An antibody Fv against a helix-turn-helix protein from Acidaminococcaceae

An arginine in a loop, just past the end of a helix, sat at the centre of this site, with both antibody chains gathered around it. It closed a short run of basic residues and was followed by a tyrosine. The target was a helix-turn-helix protein from Acidaminococcaceae, or possibly one domain of it. All structures and outcomes here were predicted by a model, and none was tested experimentally.

Target sequence: MTKINMKTLTIKQEDRNPNSTESIAYRLNYIIRKRRYTAKEVASLTEDKTRGLKPISPATISLYINGKSAPNHSYTRRLARVLNVDPSWLSCDLPFDWINKPKQTPEVTELIEIYGRLNVKMQKNIMETARIAIAAMQNETNDKKNTDR

Starting design: VH: DVQLQESGPSLVKPSQTLSLTCSVTGDSISLGAWSWIRKFPGNRLEYMGYVNPQGITNYNPSLKSRISITRDTSKNQYYLDLNSVTTEDTATYYCANEDPTYWGQGTLVTVSA VL: DIVLTQSPATLSVTPGNSVSLSCRASQSVGYELHWYQQKSHESPRLLIKYASQRTSGIPSRFRGRGRGTRFRLSINSVETEDFGMYFCQQDRSLLLTFGGGTKLEIK

This is the structural model for those sequences.
Amino acid sequence: MTKINMKTLTIKQEDRNPNSTESIAYRLNYIIRKRRYTAKEVASLTEDKTRGLKPISPATISLYINGKSAPNHSYTRRLARVLNVDPSWLSCDLPFDWINKPKQTPEVTELIEIYGRLNVKMQKNIMETARIAIAAMQNETNDKKNTDR
Amino acid sequence: DVQLQESGPSLVKPSQTLSLTCSVTGDSISLGAWSWIRKFPGNRLEYMGYVNPQGITNYNPSLKSRISITRDTSKNQYYLDLNSVTTEDTATYYCANEDPTYWGQGTLVTVSA
Amino acid sequence: DIVLTQSPATLSVTPGNSVSLSCRASQSVGYELHWYQQKSHESPRLLIKYASQRTSGIPSRFRGRGRGTRFRLSINSVETEDFGMYFCQQDRSLLLTFGGGTKLEIK
């Protein structure tokens, strides 16, 4: 039943650590509080009558926040939709500080589409180039650091 | 990058309603929570309340039923109304995002006869 | 309501010396205690989030620590730019609260 979907998924112990930014428990509590929701409000918003989805109960959300249980993939996506975050962010597949990445510009949308059409080798090359560019920008803002060695 | 700017009168008479507007750029107010915070002349900060992404509000009990926070998502603005002001409401009023990490510059509102 | 009590109210220090500011919560806030700096005529600036995490661009001379009800902000080797007001803030509750502040001033 629903237990199988929530408990048989490969859930890392880190997903339950409410003191780690790299856990679903921490991130879920963080974003619920940041958005100024109560657990009851979030629970009611997870209902989707057009798909026949009953709300995730406030008690279940409390278990997730306290690290006593973790949401499965389906529940994670429903919670992410309600909380207006990327599901990959909530599941800790993205860095914590990417919570507010812009997604609405036409250029960012096109970049995502281009990336999705690339094979894995070209995707790696694009990511390498992007990482080098970010590092170069950060070094320029830091100017020349005097590093005596 | 998110920017917030307060606007409204700098002088309000006792018993009137203090009305302020926060204009937000760089983010949609419908996607996050937004706050009003004030600083009194003695450097004390008071969190006044918020409006969440569903338009649900919650207010500092010390302000009782005098406070109203509303929003207009089409203008990307949210508002503070504080009714029945007294000289004790003289403060610098800030709008701020949900952390809060982004604050407006603040607007001094003086309540005086 | 979660009350935050800051001490001392005023702290006079000669630049180059180190100081420690206290914040006490009336009930546990876990690690959900944050520190702000506010200089004259400026908006508050977030220094430390979650008791100990410096925000981007905050010098390493600022250190936060604590858990539950007792928190401290340390400033090693105070610089002239550090003078101003310091506030702790909790977000364990939906309605945030601030401490009464500590004024850091030149001795």
């Amino acid at each position: 039943m629903t237990k199988i979907n929530m408990k048989t998924l490969t859930i890392k112990q880190e997903d339950r650590n409410p003191n780690s930014t790299e856990s679903i428990a921490y991130r879920l509590n963080y974003i619920i509080r940041k958005r100024r929701y109560t657990a009851k409000e979030v629970a009611s918003l997870t209902e989707d009558k057009t798909r026949g989805l009953k709300p995730i109960s406030p008690a279940t959300i409390s278990l997730y926040i306290n690290g006593k249980s973790a949401p499965n993939h389906s529940y994670t996506r429903r919670l992410a939709r309600v909380l207006n975050v990327d599901p990959s962010w909530l599941s800790c597949d993205l860095p914590f500080d990417w919570i507010n990445k812009p997604k609405q510009t036409p250029e960012v949308t096109e970049l995502i589409e281009i990336y999705g059409r690339l094979n894995v080798k070209m995707q790696k090359n694009i990511m390498e180039t992007a990482r080098i560019a970010i590092a170069a920008m950060q070094n320029e803002t830091n100017d020349k650091k005097n590093t005596d060695r | 990058d998110v920017q917030l700017q307060e606007s409204g009168p700098s002088l309000v008479k006792p018993s009137q309603t203090l009305s302020l507007t926060c204009s937000v750029t760089g983010d949609s107010i419908s996607l996050g929570a937004w706050s009003w915070i004030r600083k009194f002349p003695g450097n004390r900060l008071e969190y006044m309340g918020y409006v969440n992404p569903q338009g649900i509000t919650n207010y500092n009990p010390s302000l009782k039923s005098r406070i109203s926070i509303t929003r207009d998502t089409s203008k990307n603005q949210y508002y503070l109304d504080l009714n029945s002001v007294t000289t004790e409401d003289t403060a610098t009023y800030y709008c701020a995002n949900e952390d809060p990490t982004y604050w407006g510059q603040g607007t001094l509102v003086t309540v005086s006869a | 309501d979660i009350v935050l009590t800051q001490s001392p109210a005023t702290l006079s220090v000669t630049p180059g010396n180190s100081v420690s500011l206290s914040c006490r919560a009336s009930q546990s806030v876990g690690y959900e205690l944050h520190w702000y700096q506010q200089k004259s005529h400026e908006s508050p600036r977030l220094l430390i989030k979650y008791a100990s995490q410096r925000t981007s661009g905050i010098p390493s001379r600022f250190r936060g620590r604590g858990r539950g009800t007792r928190f401290r902000l340390s400033i090693n080797s105070v610089e002239t730019e550090d003078f101003g007001m310091y506030f702790c803030q909790q977000d364990r509750s939906l309605l945030l609260t601030f401490g009464g502040g500590t004024k850091l001033e030149i001795k």

Binder residues carry HC or LC for the heavy or light chain, and unprefixed residues belong to the target. Numbering is sequential along each chain, with no antibody scheme. The central arginine was Arg36. At the start, the HC loops covered Lys34 through Tyr37 and reached Glu41 and Leu45, while the LC lay mainly around Arg33. Each trial was made on the best design so far, called the baseline, and compared with it.

The first trial was HC N52D in CDR-H2. The asparagine lay against Arg36 and Tyr37 and hydrogen bonded to the Arg36 backbone and to Glu41. Computed binding fell sharply, and the swap was dropped. No reliable complex emerged. Aspartate has nearly the same shape but lacks the amide hydrogen bond donor, and its charge would probably have repelled Glu41.

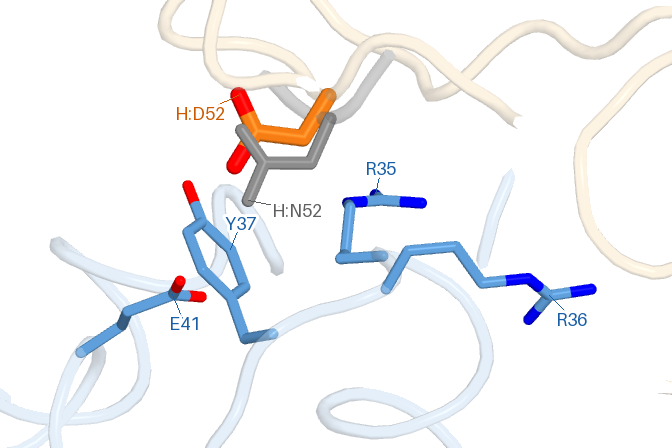
HC N52D laid onto the earlier pose near Arg35, Arg36, Tyr37 and Glu41, with the old side chain gray, the new one orange and target residues blue. Throughout, dashed lines are the polar contacts of just the one model drawn; the description keeps to bonds found in a majority of the models.

HC N58G removed a CDR-H2 side chain that had no consistent contact with the target. Computed binding went up, and this became the baseline. The glycine made no steady contact either, but LC Leu94 gained a backbone hydrogen bond to Arg36. The effect was presumably indirect, perhaps through extra room or flexibility that let neighbouring loops settle.

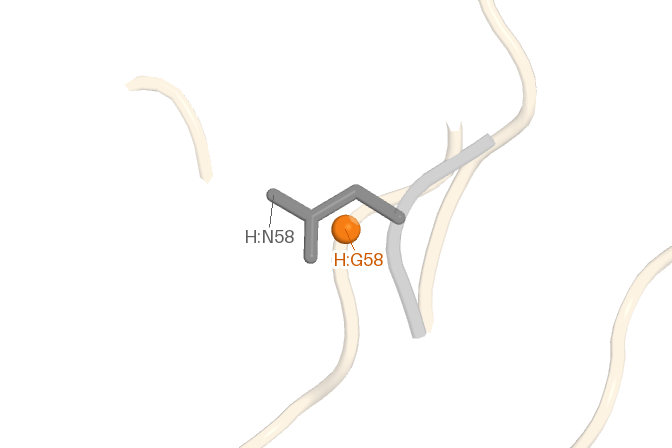
HC N58G, with no target residue close enough to be drawn.

Next came HC P53L, at a CDR-H2 proline that rested against Arg35 and Tyr37. The swap lowered computed binding and was not kept. Leucine held on to Arg35 but left Tyr37, HC Asn52 lost its bond to Glu41, and the backbone hydrogen bond of HC Leu31 moved from Arg35 to Asn84. The compact, rigid proline may have been keeping its neighbours aligned.

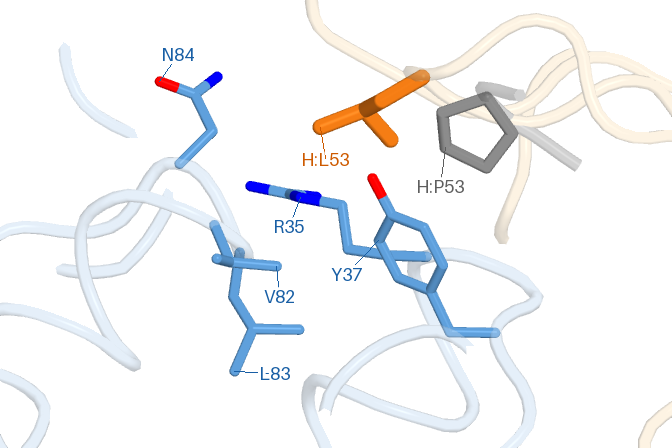
HC P53L with Arg35, Tyr37, Val82, Leu83 and Asn84.

HC S35W put tryptophan in CDR-H1, where serine had only grazed Arg36. Computed binding went down, so the serine stayed. The indole did lie against Arg36, and HC Asp27 gained a salt bridge to Lys103. However, backbone hydrogen bonds from HC Glu98 to Arg36 and HC Asp99 to Lys34 disappeared, as did the salt bridge between LC Asp91 and Lys34. The bulk probably nudged CDR-H3 out of position.

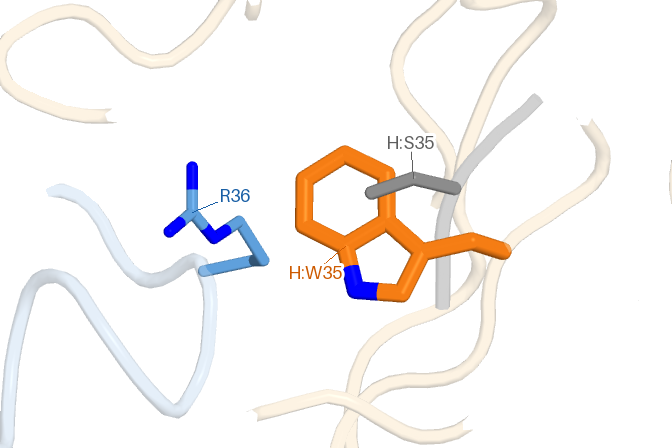
HC S35W beside Arg36.

HC E98D shortened a CDR-H3 glutamate that ran alongside Lys34 and Arg35, with a salt bridge to Arg35 and a backbone hydrogen bond to Arg36. The result was a drop in computed binding, and the baseline stood. Aspartate kept those polar contacts and also paired with Lys34, but no longer packed against Arg35. Length therefore seemed to matter even with the charge preserved.

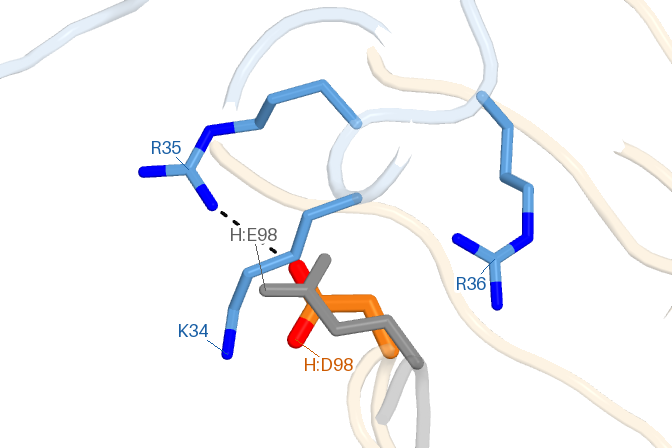
HC E98D with Lys34, Arg35 and Arg36.

The following trial combined HC E98W, at that same glutamate, with LC E32Q, at a CDR-L1 glutamate paired with Arg33. Computed binding went far down, and neither swap was kept. The antibody could not be placed with confidence. Removing acids that faced the basic run was a plausible cause, as was the size of tryptophan, but the swaps could not be judged separately.

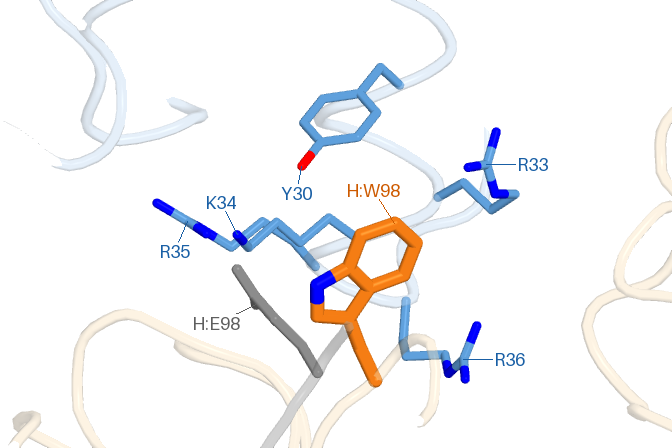
HC E98W with Tyr30 and Arg33 through Arg36.

HC P53S was then paired with LC K49R. The proline touched Arg35 and Tyr37, while the framework lysine only brushed the target's Asp97. Together they brought computed binding down and were discarded. Serine hydrogen bonded to Tyr37, and the new arginine just reached Asn100. Meanwhile, HC Leu31 lost its backbone bond to Arg35, HC Ala33 came off Arg35, and LC Leu96 came off Arg36. This fitted a shaping role for the proline, although the LC swap may have contributed.

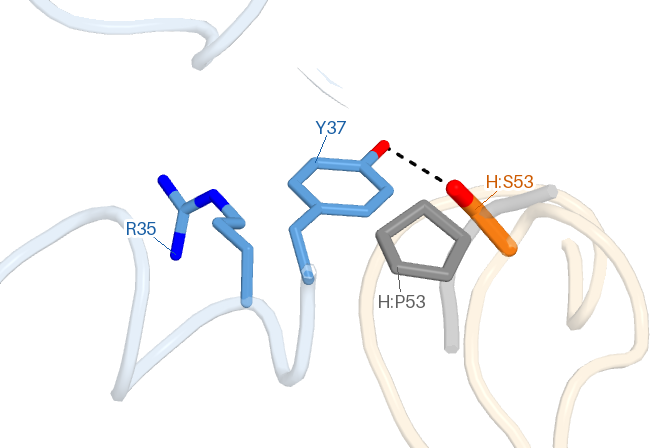
HC P53S with Arg35 and Tyr37.

Another pair was HC L31I with LC L96Y. The HC leucine, in CDR-H1, made a backbone hydrogen bond to Arg35 and touched Asn84, and the LC leucine, in CDR-L3, leaned on Arg36. Computed binding declined, leaving the baseline as it was. Tyrosine kept the packing and added a hydrogen bond to Arg36, but isoleucine retained only the Asn84 contact. Branching close to the main chain may have cost the Arg35 bond, though neither swap was tried alone.

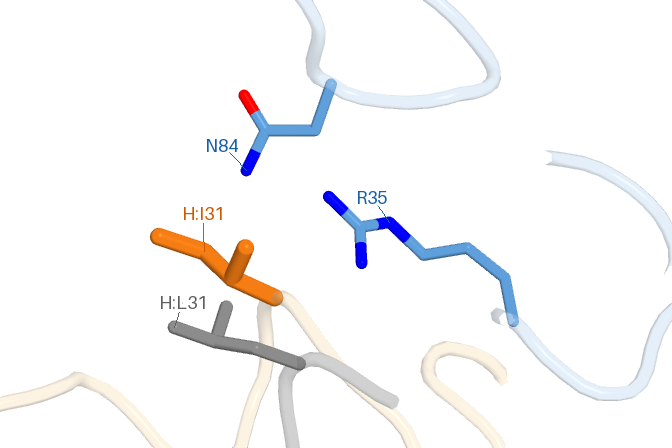
HC L31I with Arg35 and Asn84.

LC Y31G removed a CDR-L1 ring that lay against Asn19. Computed binding stayed about level, and the baseline kept its tyrosine. Glycine had no lasting contact with the target, which suggested that this peripheral interaction was worth little.

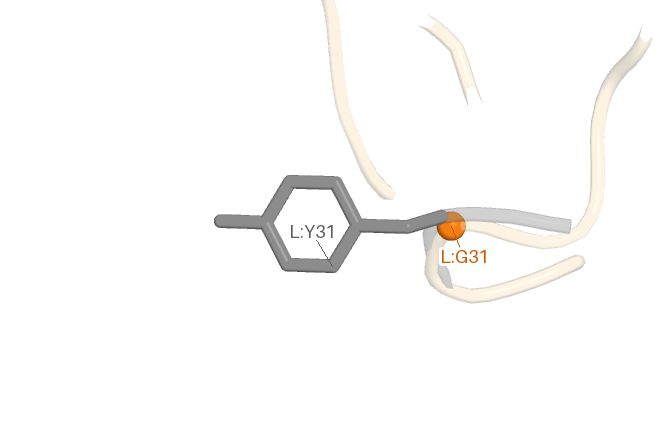
LC Y31G, with the old binder laid onto the new pose and no target residue close enough to be drawn.

HC Q54H and LC E32Y were tried together. The CDR-H2 glutamine sat on Tyr37 and Leu45, and the glutamate formed a salt bridge with Arg33. Computed binding rose, and both swaps entered the baseline. Histidine kept the packing and added a hydrogen bond to Tyr37, while the new tyrosine lay along Arg33 and hydrogen bonded to Asn29. LC Leu94 also gained contact with Tyr37. Rings that offer both a flat face and a polar edge may have suited these spots, outweighing some lost polar contacts to Lys34 and the departure of LC Leu96 from Arg36. The credit belonged to the pair.

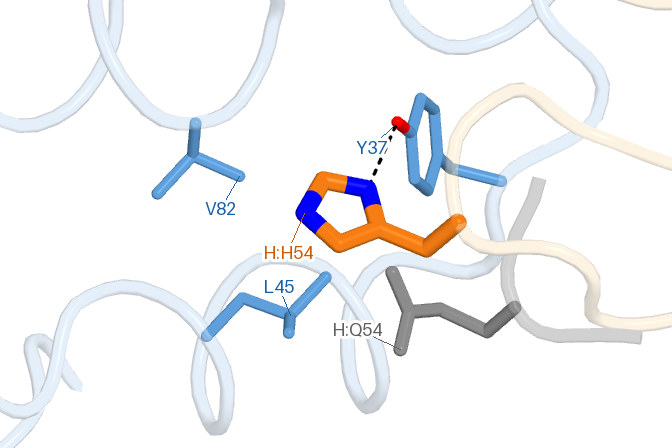
HC Q54H with Tyr37, Leu45 and Val82.

LC Y32D then replaced the tyrosine that had engaged Asn29 and Arg33. There was little change in computed binding, and the tyrosine was retained. Aspartate gave up Asn29 but restored a salt bridge to Arg33. Apparently this arginine could be met about equally well by an acid or a polar ring. That hinted that HC His54 had supplied much of the preceding gain, without proving it.

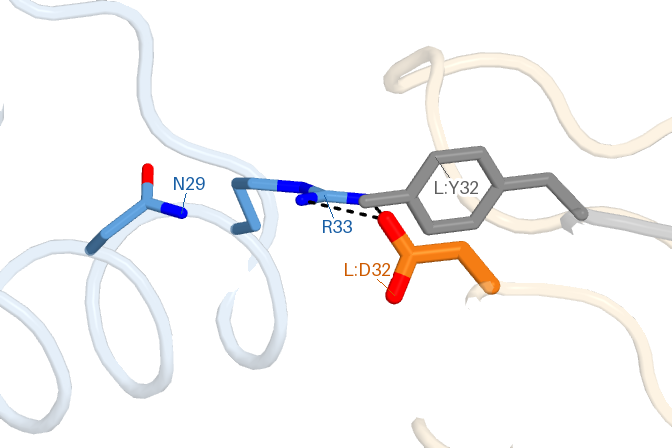
LC Y32D with Asn29 and Arg33.

HC L31I returned alongside HC Y50I. The leucine made its backbone bond to Arg35, and the CDR-H2 tyrosine pressed against Arg36. Computed binding dropped steeply, and both swaps were set aside. There was no dependable structure to inspect. Isoleucine cannot offer an arginine the flat face that tyrosine does, which may have mattered, but HC L31I had already appeared in a losing pair and could have shared the blame.

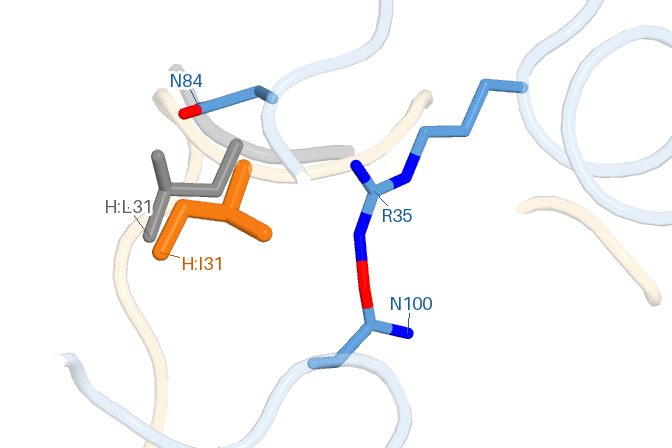
HC L31I laid onto the earlier pose, with Arg35, Asn84 and Asn100.

HC I56L moved the branch point of a CDR-H2 side chain in contact with Glu41. Computed binding was essentially unchanged, and isoleucine stayed. Leucine touched Glu41 too, so the exact shape seemed unimportant between these similar residues.

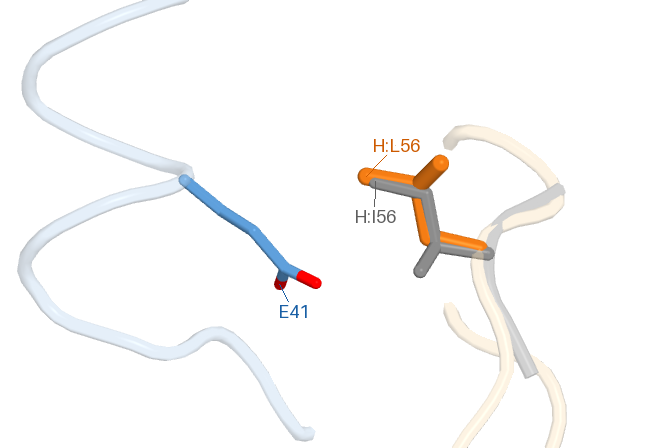
HC I56L beside Glu41.

HC P53F put an aromatic ring in place of the proline on Arg35 and Tyr37. This sent computed binding far down, and the proline remained. The pose shifted, phenylalanine lay against Asn84 instead, and HC Asn52 again lost its bond to Glu41. As with leucine and serine, losing proline's shape probably disturbed the surrounding contacts, and the added bulk may have made matters worse.

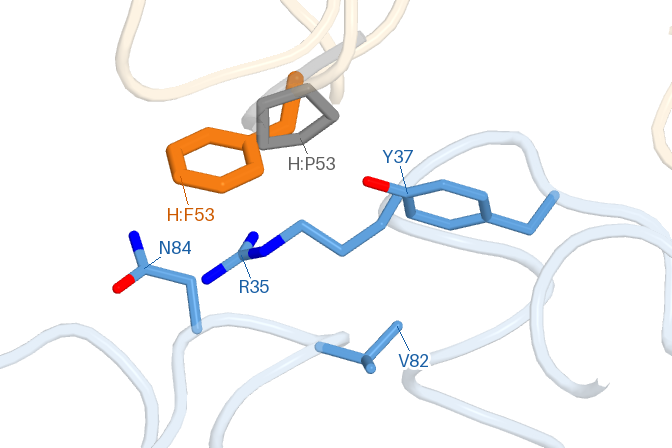
HC P53F with Arg35, Tyr37, Val82 and Asn84.

HC G32Y added a large side chain to CDR-H1, where glycine had no steady hold on the target. Computed binding went up, and the swap joined the baseline. The tyrosine settled against Arg35, and HC Glu98 regained its packing on that residue. The ring likely filled unused space and helped hold the arginine beside its acidic partner.

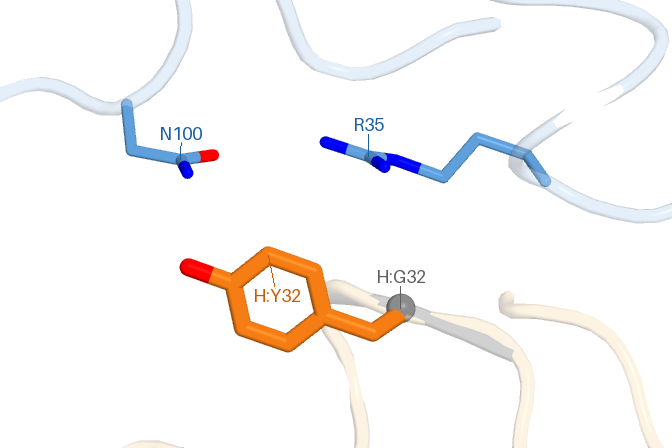
HC G32Y, with the old binder laid onto the new pose, near Arg35 and Asn100.

The best design overall thus carried HC G32Y, HC Q54H, HC N58G and LC E32Y. Its computed binding was far above that of the start, and its interface was predicted with confidence.

Final design: VH: DVQLQESGPSLVKPSQTLSLTCSVTGDSISLYAWSWIRKFPGNRLEYMGYVNPHGITGYNPSLKSRISITRDTSKNQYYLDLNSVTTEDTATYYCANEDPTYWGQGTLVTVSA VL: DIVLTQSPATLSVTPGNSVSLSCRASQSVGYYLHWYQQKSHESPRLLIKYASQRTSGIPSRFRGRGRGTRFRLSINSVETEDFGMYFCQQDRSLLLTFGGGTKLEIK

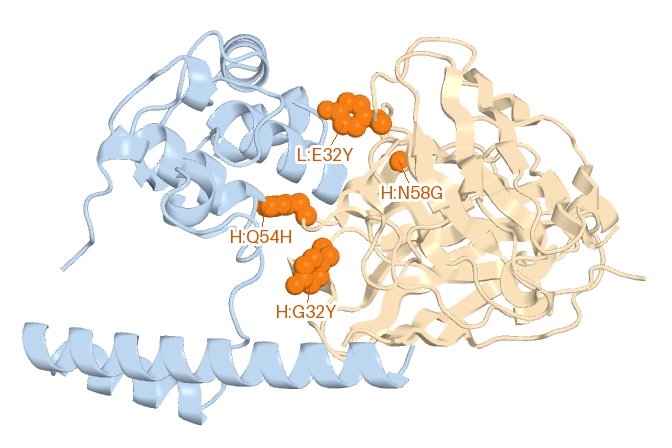
The whole final complex, with the target pale blue, the binder pale orange and the side chains that differ from the start as orange spheres.

Taken together, the predictions favored a binder that met the stretch from Arg33 to Tyr37 with acids, flat rings and backbone hydrogen bonds. Lys34 and Arg35 were served by HC Glu98 and HC Asp99, with glutamate preferred over aspartate at HC position 98. Arg35 also took the ring of HC Tyr32 and a backbone bond from HC Leu31. Arg36 was enclosed by HC Ala33, HC Tyr50 and LC Leu94. Around Tyr37 and Glu41, the favored set was an amide at HC Asn52, proline at HC position 53 and probably a hydrogen-bonding ring at HC His54. Arg33 paired with LC Asp91 and accepted either tyrosine or aspartate at LC position 32. Glycine helped at HC position 58, while HC position 56 tolerated leucine and the ring of LC Tyr31 was dispensable.

The predictions argued against an acid facing Glu41, against replacing HC Pro53 and against tryptophan at HC position 35. They also disfavored the paired swaps that removed acids from both chains or put isoleucine at HC position 31, especially with the loss of HC Tyr50. Added bulk was favored where it seemed to fill free space and left the central backbone hydrogen bonds intact.